# Nanobody designs against a HicB-like antitoxin

The target is HicB-like antitoxin of toxin-antitoxin system domain-containing protein: MKTVKFRIYYDGEYWVAEGIDVSIYTQGKSLDELMKNLKEAVELHFEDDLKSGESIKILSFSEIEVSGVV

The starting nanobody, numbered sequentially along its chain: EVQLVESGGGLVQPGGSLRLSCAASGFTFSNAWMSWVRQAPGKGLEWIGRINQRGTAAYNPSLKSLVTISRDNSKNTLYLQMNSLRAEDTATYYCARLALIYIRGRVIEIVPGYWGQGTTVTVSS

Modelled complex:
Amino acid sequence: MKTVKFRIYYDGEYWVAEGIDVSIYTQGKSLDELMKNLKEAVELHFEDDLKSGESIKILSFSEIEVSGVV
Amino acid sequence: EVQLVESGGGLVQPGGSLRLSCAASGFTFSNAWMSWVRQAPGKGLEWIGRINQRGTAAYNPSLKSLVTISRDNSKNTLYLQMNSLRAEDTATYYCARLALIYIRGRVIEIVPGYWGQGTTVTVSS
């Protein structure tokens, strides 16, 4: 089993996933679309590992800024 | 910091063989797709091939019979074996770490994200 890590954030137009320990970038208009695209990107990148019976876990982290409202 | 350092270039006679190495640091090499490209003097970049993290390679069809890409994940090293070298194989050879960009659903773009400074191979009598 292999764990891969992603940073997830909203850039003002898209939800973005950038790999921390893997060089994968994807995006979506919604979080649901992003997660679908992320799963597909990981499946493609690790296709040979998956075919060999290895599983891949995605560990994602979101950075959300909360600012004071005046 | 991502670093890619190519080595093993030099002068070789036509018909000869050469193995280039690329030492990688600053990233998880065992998760990366890697590539070799070359640039002959006064020419554009020419893709040689890529290799995924498990050692499955894909090659430029025009070079497929002349080159073999391999990797050793325990040593963080990428290799390019070249055989039957010709004068037109004179070039600077670069290794690159590829990034997978998945946009518009099923569209996958695989682009070089980082490169080394290259190692020069000269094929001459």

Nothing here is measured in a lab: structures and outcomes alike are computed predictions.

## The loops facing the target's strand and helix

What does valine in place of the binder's Leu100 do? This CDR3 leucine pairs its backbone with target Ser23 and Tyr25 and rests against Ile24, Ala41, Leu44 and His45.

Prediction: The design scores below the start, which remains the incumbent, or best so far. No reliable pose emerges, but valine may be too short to reach the helix.

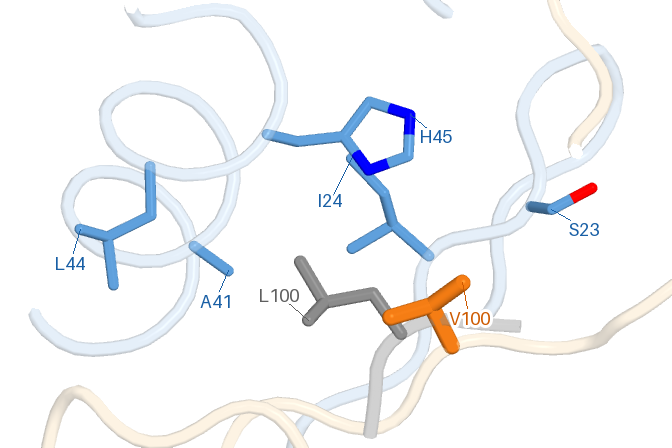
Valine in place of Leu100 near target Ile24, Leu44 and His45, with the old side chain gray, the new orange and target residues blue. Here and below, any dashes link polar atoms that lie close in one sampled model; the discussion ignores those that don't recur across predictions.

What about leucine in place of both Trp33 and Arg54, with glycine in place of Ile103? Trp33 (CDR1) touches target His45, Arg54 (CDR2) forms salt bridges with target Asp49 and Glu54, and Ile103 (CDR3) grazes target Gln27.

Prediction: This is a poorer predicted binder. Its placement is uncertain, and no single substitution can be blamed.

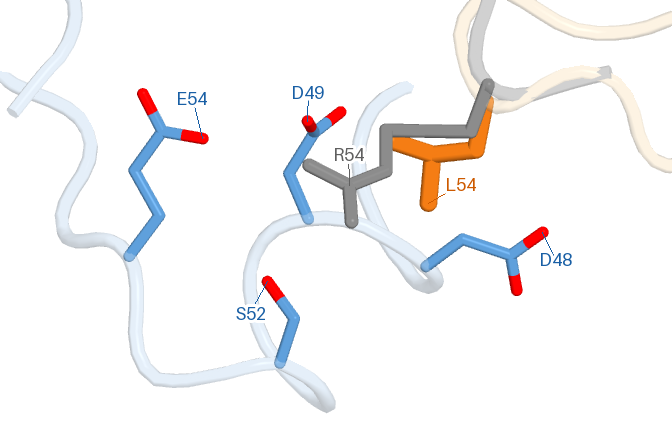
Leucine in place of Arg54, overlaid on the earlier pose near target Asp49 and Glu54.

How does leucine in place of Trp33 fare alone? The tryptophan lies against target His45 and hydrogen-bonds to its backbone.

Prediction: It scores below the incumbent, without a dependable pose. Leucine lacks the broad ring and hydrogen-bond donor that probably suit this spot.

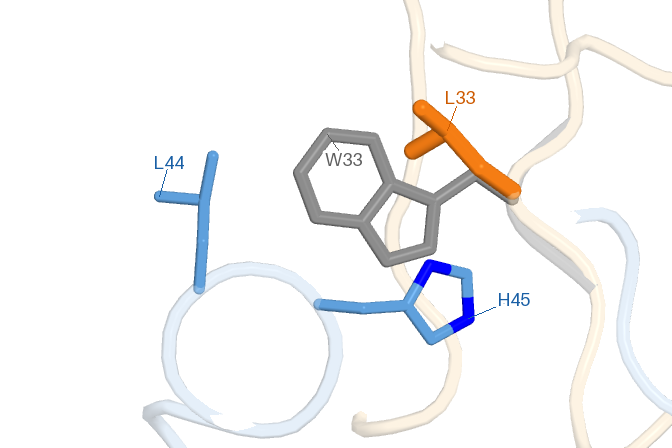
Leucine in place of Trp33, overlaid on the earlier pose near target Leu44 and His45.

What comes of isoleucine in place of Thr28, aspartate in place of Gln53 and phenylalanine in place of Leu100? Thr28 (CDR1) brushes target Asp21, Gln53 (CDR2) meets target His45, Phe46 and Asp49, and Leu100 spans strand and helix.

Prediction: The result is a poorer predicted binder with unresolved contacts. The new aspartate might repel target Asp49.

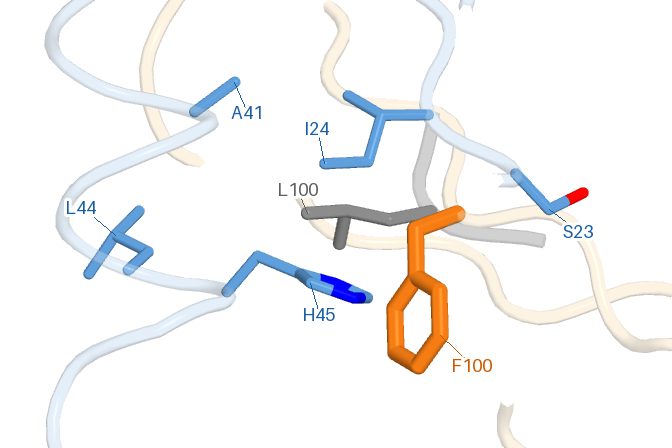
Phenylalanine in place of Leu100, near target Ile24, Ala41 and His45.

Does threonine in place of Leu98 matter? This CDR3 leucine only skims target Ser23.

Prediction: The design falls below the incumbent and cannot be placed reliably. That faint contact does not explain why.

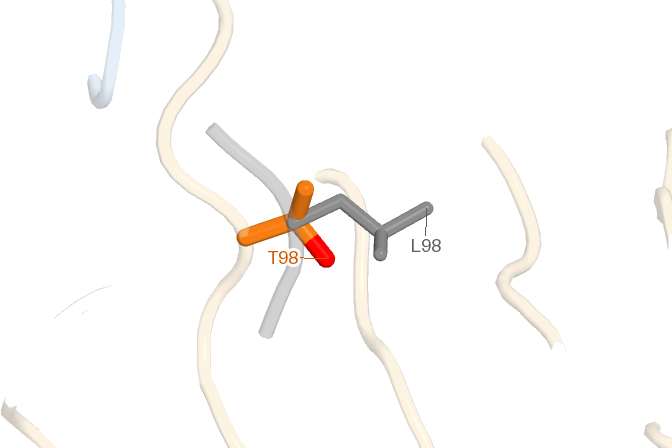
Threonine in place of Leu98, with no target residue near enough to draw.

And tyrosine in place of Arg54, which lies against target Asp48 and pairs with Asp49 and Glu54?

Prediction: It is a poorer predicted binder, with no trustworthy pose. This acidic patch probably prefers arginine's positive charge to a neutral ring.

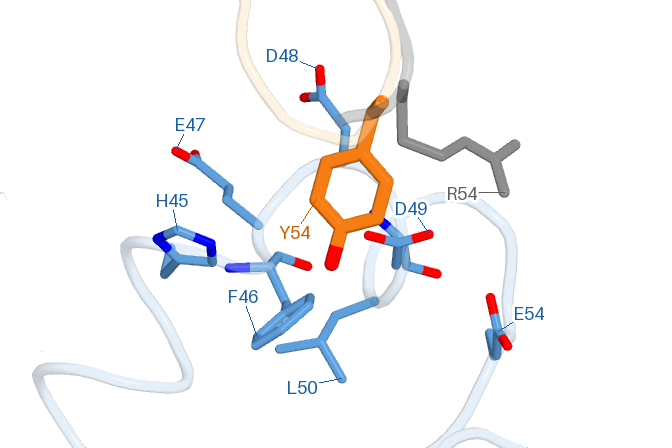
Tyrosine in place of Arg54, overlaid on the earlier pose near target Asp48, Asp49 and Glu54.

What does phenylalanine in place of Leu100 do alone, where leucine touches target Ile24, Ala41, Leu44 and His45?

Prediction: It scores above the start and becomes the incumbent. The backbone pairing and all those contacts but Ala41 remain, and the ring may fill the space more snugly. The earlier triple's setback therefore seems to involve its other substitutions.

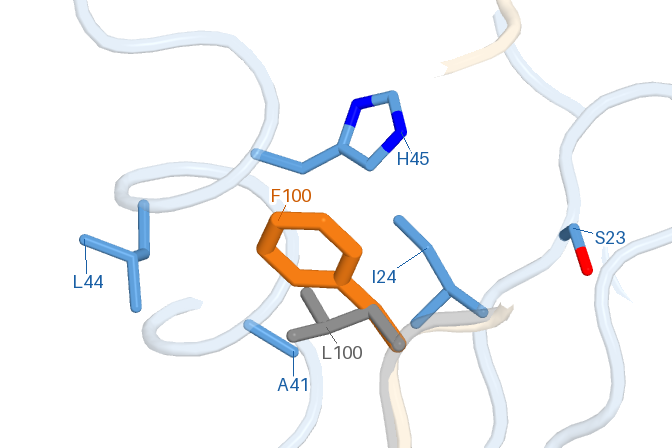
Phenylalanine in place of Leu100, near target Ile24, Leu44 and His45.

## The polar contacts and the rim

What follows from isoleucine in place of Thr28, glutamate in place of Ala32 and asparagine in place of Gln53? Thr28 now rests on target Asp21, and Ala32 (CDR1) has no steady partner. Gln53 touches target Phe46 and hydrogen-bonds to Asp49 and the His45 backbone.

Prediction: This far better predicted binder becomes the incumbent. Glu32 nestles against target Val22 and hydrogen-bonds to Ser23's side chain and backbone. Asn53 gives up only the His45 bond, and Ile28 grazes Asp21. Binder Asn31 and Arg97 gain bonds to target Lys2 and Ser23 respectively, while Arg54 loses its bridge to target Glu54. Glutamate's new bonds plausibly help, though their effect is not isolated.

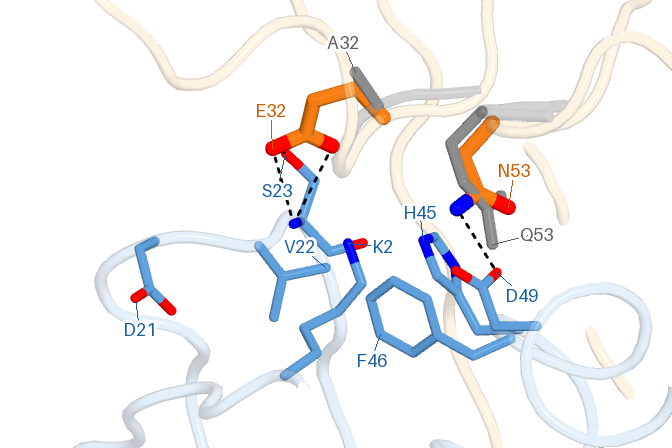
Asparagine in place of Gln53 and glutamate in place of Ala32, near target Val22, Ser23, Phe46 and Asp49.

How about lysine in place of Arg54, with asparagine in place of both Thr56 and Arg97? Arg54 pairs with target Asp49, while Thr56 (CDR2) and Arg97 (CDR3) hydrogen-bond to target Asp48 and Ser23 respectively.

Prediction: The design scores below the incumbent. Both asparagines preserve the hydrogen bonds, but lysine forms no salt bridge, suggesting that positive charge alone may not suffice.

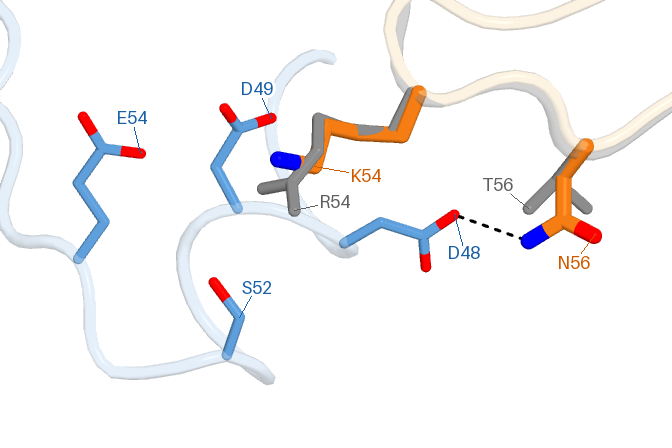
Lysine in place of Arg54 and asparagine in place of Thr56, near target Asp48 and Asp49.

What does methionine in place of Ile28 do, where isoleucine brushes target Asp21?

Prediction: It scores about level with the incumbent and is not kept. Methionine also only brushes Asp21, which may explain the tie, though binder Tyr102 loses contact with target Leu44.

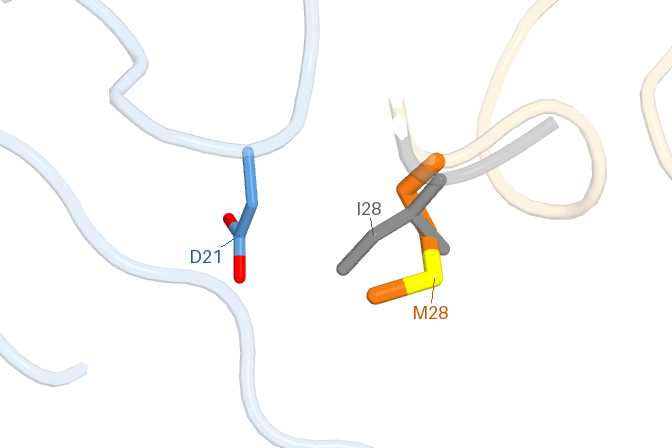
Methionine in place of Ile28, near target Asp21.

What of threonine in place of Ile28, proline in place of Arg104 and glycine in place of Val107? Ile28 skims target Asp21. In CDR3, Arg104 sits near the similarly charged target Lys29, and Val107 has no steady contact.

Prediction: A better predicted binder, it takes over as incumbent. Thr28 and Pro104 graze target Asp21 and Gln27 respectively. Binder Ala99 gains target Tyr25 and binder Ile108 gains target Ala41, while Tyr102 loses target Ala41, Leu44 and a bond to Thr26. Reduced repulsion or a reshaped loop could be responsible.

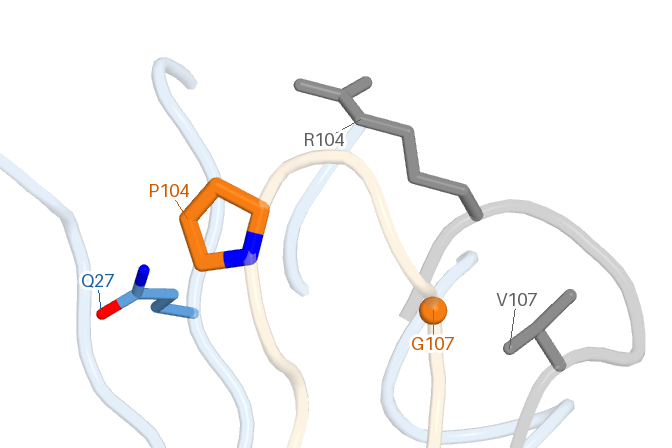
Proline in place of Arg104 and glycine in place of Val107, with target Gln27 and the old binder overlaid on the new pose.

## CDR1 and the approach to the strand

How does tyrosine in place of Glu32 fare? The glutamate touches target Val22 and hydrogen-bonds to Ser23.

Prediction: It scores below the incumbent. Tyrosine bonds to target Asp21 and Val22 instead, and Thr28 also bonds to Asp21, but binder Asn31 and Arg97 lose their bonds to target Lys2 and Ser23. The network around Ser23 seems the more valuable.

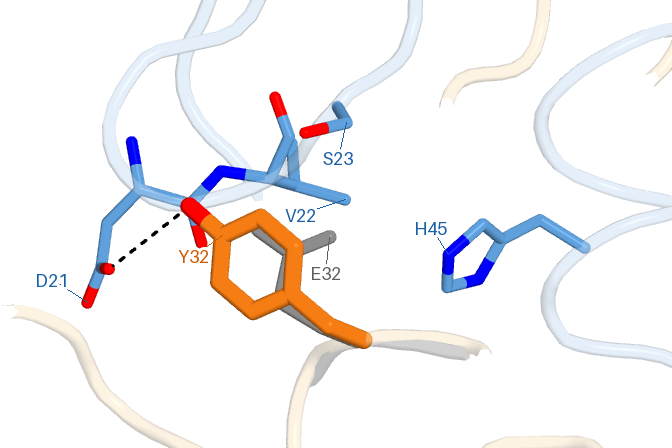
Tyrosine in place of Glu32, near target Asp21, Val22 and Ser23.

What happens with histidine in place of Asn31, tryptophan in place of Glu32 and asparagine in place of Trp33? Together the old residues hydrogen-bond to target Lys2, Asp21, Ser23 and His45.

Prediction: This is a far poorer predicted binder, lacking a credible pose. The changes probably disrupt CDR1's hold on both strand and helix.

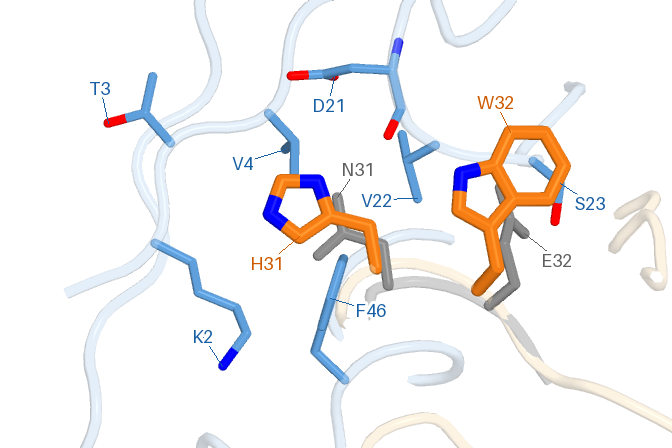
Histidine in place of Asn31 and tryptophan in place of Glu32, near target Lys2, Asp21 and Ser23.

## The strand edge and the helix face

What does aspartate in place of Ala99 do, where alanine leans on target Tyr25?

Prediction: The design is a comparable predicted binder, and the incumbent stays. Aspartate keeps that contact, and its charge appears to be tolerated.

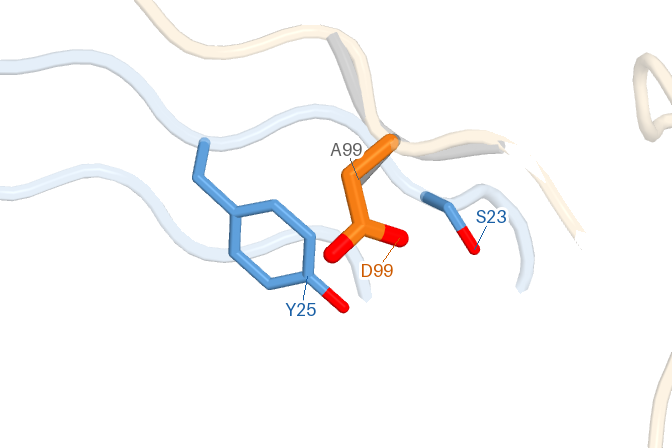
Aspartate in place of Ala99, near target Ser23 and Tyr25.

What about aspartate in place of Asn52, isoleucine in place of Phe100 and threonine in place of Ile108? Asn52 (CDR2) hydrogen-bonds to target Asp48. Phe100 meets target Ile24, Leu44 and His45, and Ile108 (CDR3) covers target Glu40, Ala41 and Leu44.

Prediction: It scores far below the incumbent, despite some contacts gained elsewhere. Asp52 puts negative charge beside target Asp48, Ile100 retains only backbone pairing, and Thr108 scarcely reaches target Leu44. Repulsion and lost packing may both contribute.

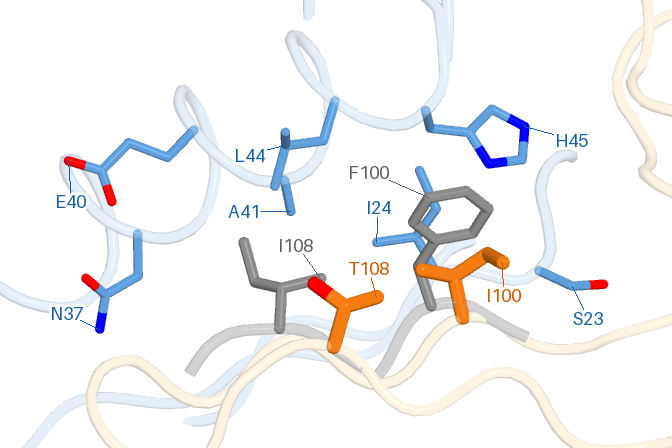
Isoleucine in place of Phe100 and threonine in place of Ile108, near target Ile24, Ala41 and Leu44.

And tyrosine in place of Thr56, which hydrogen-bonds to target Asp48?

Prediction: It roughly ties with the incumbent and is not carried forward. The ring lies against Asp48, perhaps offsetting the lost bond.

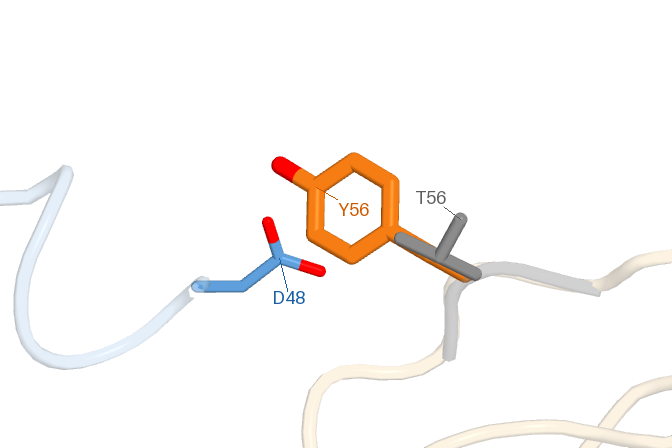
Tyrosine in place of Thr56, near target Asp48.

What results from tyrosine in place of Glu32, lysine in place of Asn52 and aspartate in place of Ile101? Glu32 and Asn52 bond to target Ser23 and Asp48 respectively, and Ile101 (CDR3) rests on target Tyr25.

Prediction: The design is a far poorer predicted binder. Tyr32 bonds to the backbone of target Asp21 and Val22, while Lys52 and Asp101 hardly reach the former partners. Binder Asn31 and Arg97 lose bonds to target His45 and Ser23. These losses probably outweigh gains elsewhere.

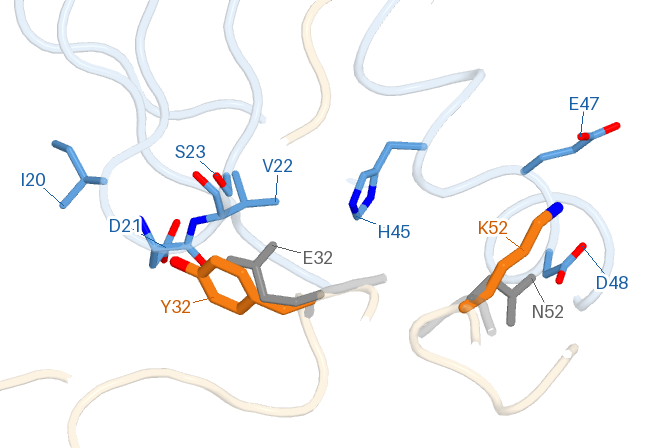
Tyrosine in place of Glu32 and lysine in place of Asn52, near target Asp21, Ser23 and Asp48.

How do arginine in place of Asn31, aspartate in place of Phe100 and methionine in place of Ile101 fare? Asn31 bonds to target Lys2, Asp21 and His45, while the CDR3 pair covers target Ile24, Tyr25, Leu44 and His45.

Prediction: Together they score far below the incumbent. Arg31 gains a salt bridge to target Asp21, and Asp100 hydrogen-bonds to target His45 but loses Leu44. Met101 only grazes target Tyr25. Burying a charge among nonpolar residues is a likely cost.

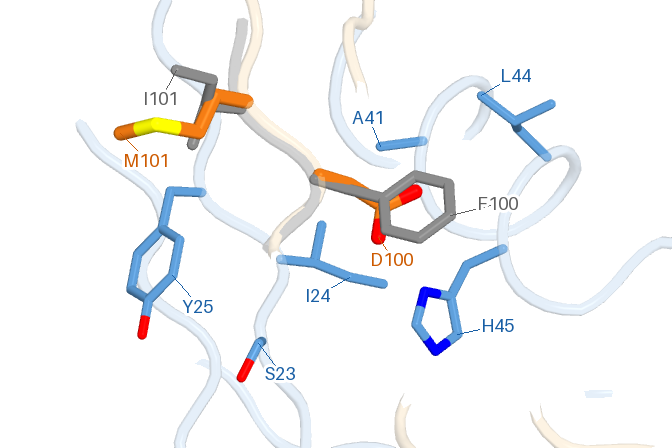
Aspartate in place of Phe100 and methionine in place of Ile101, near target Ile24, Tyr25, Leu44 and His45.

## The whole interface

The best design, a far better predicted binder than the start, differs from it by carrying Glu32, Asn53, Phe100, Pro104 and Gly107: EVQLVESGGGLVQPGGSLRLSCAASGFTFSNEWMSWVRQAPGKGLEWIGRINNRGTAAYNPSLKSLVTISRDNSKNTLYLQMNSLRAEDTATYYCARLAFIYIPGRGIEIVPGYWGQGTTVTVSS

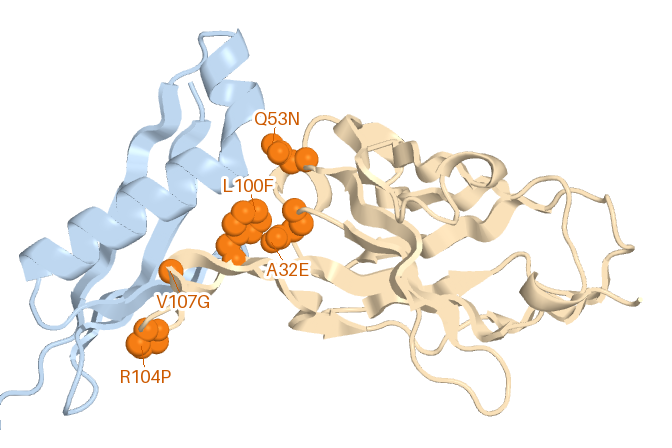
The final complex, with the target pale blue, the binder pale orange and side chains that differ from the start as orange spheres.

The predictions favor a CDR3 that pairs its backbone with the target's strand through positions 100 and 102. They prefer phenylalanine at 100, between target Ile24, Leu44 and His45. Combined substitutions also suggest keeping nonpolar Ile101 and Ile108 on target Tyr25 and the helix.

In CDR1, they favor Trp33 against target His45 and Glu32 bonding to target Ser23, with Asn31 alongside. In CDR2, they favor Arg54 and, less certainly, neutral amides at 52 and 53, facing target Asp48, Asp49 and Glu54. Binder positions 28, 56 and 99 tolerate some variation.

The predictions disfavor valine at binder position 100, threonine at 98, leucine at 33 and tyrosine at 32 or 54. On the weaker evidence of combined changes, they also discourage aspartate facing the acidic patch or at positions 100 and 101.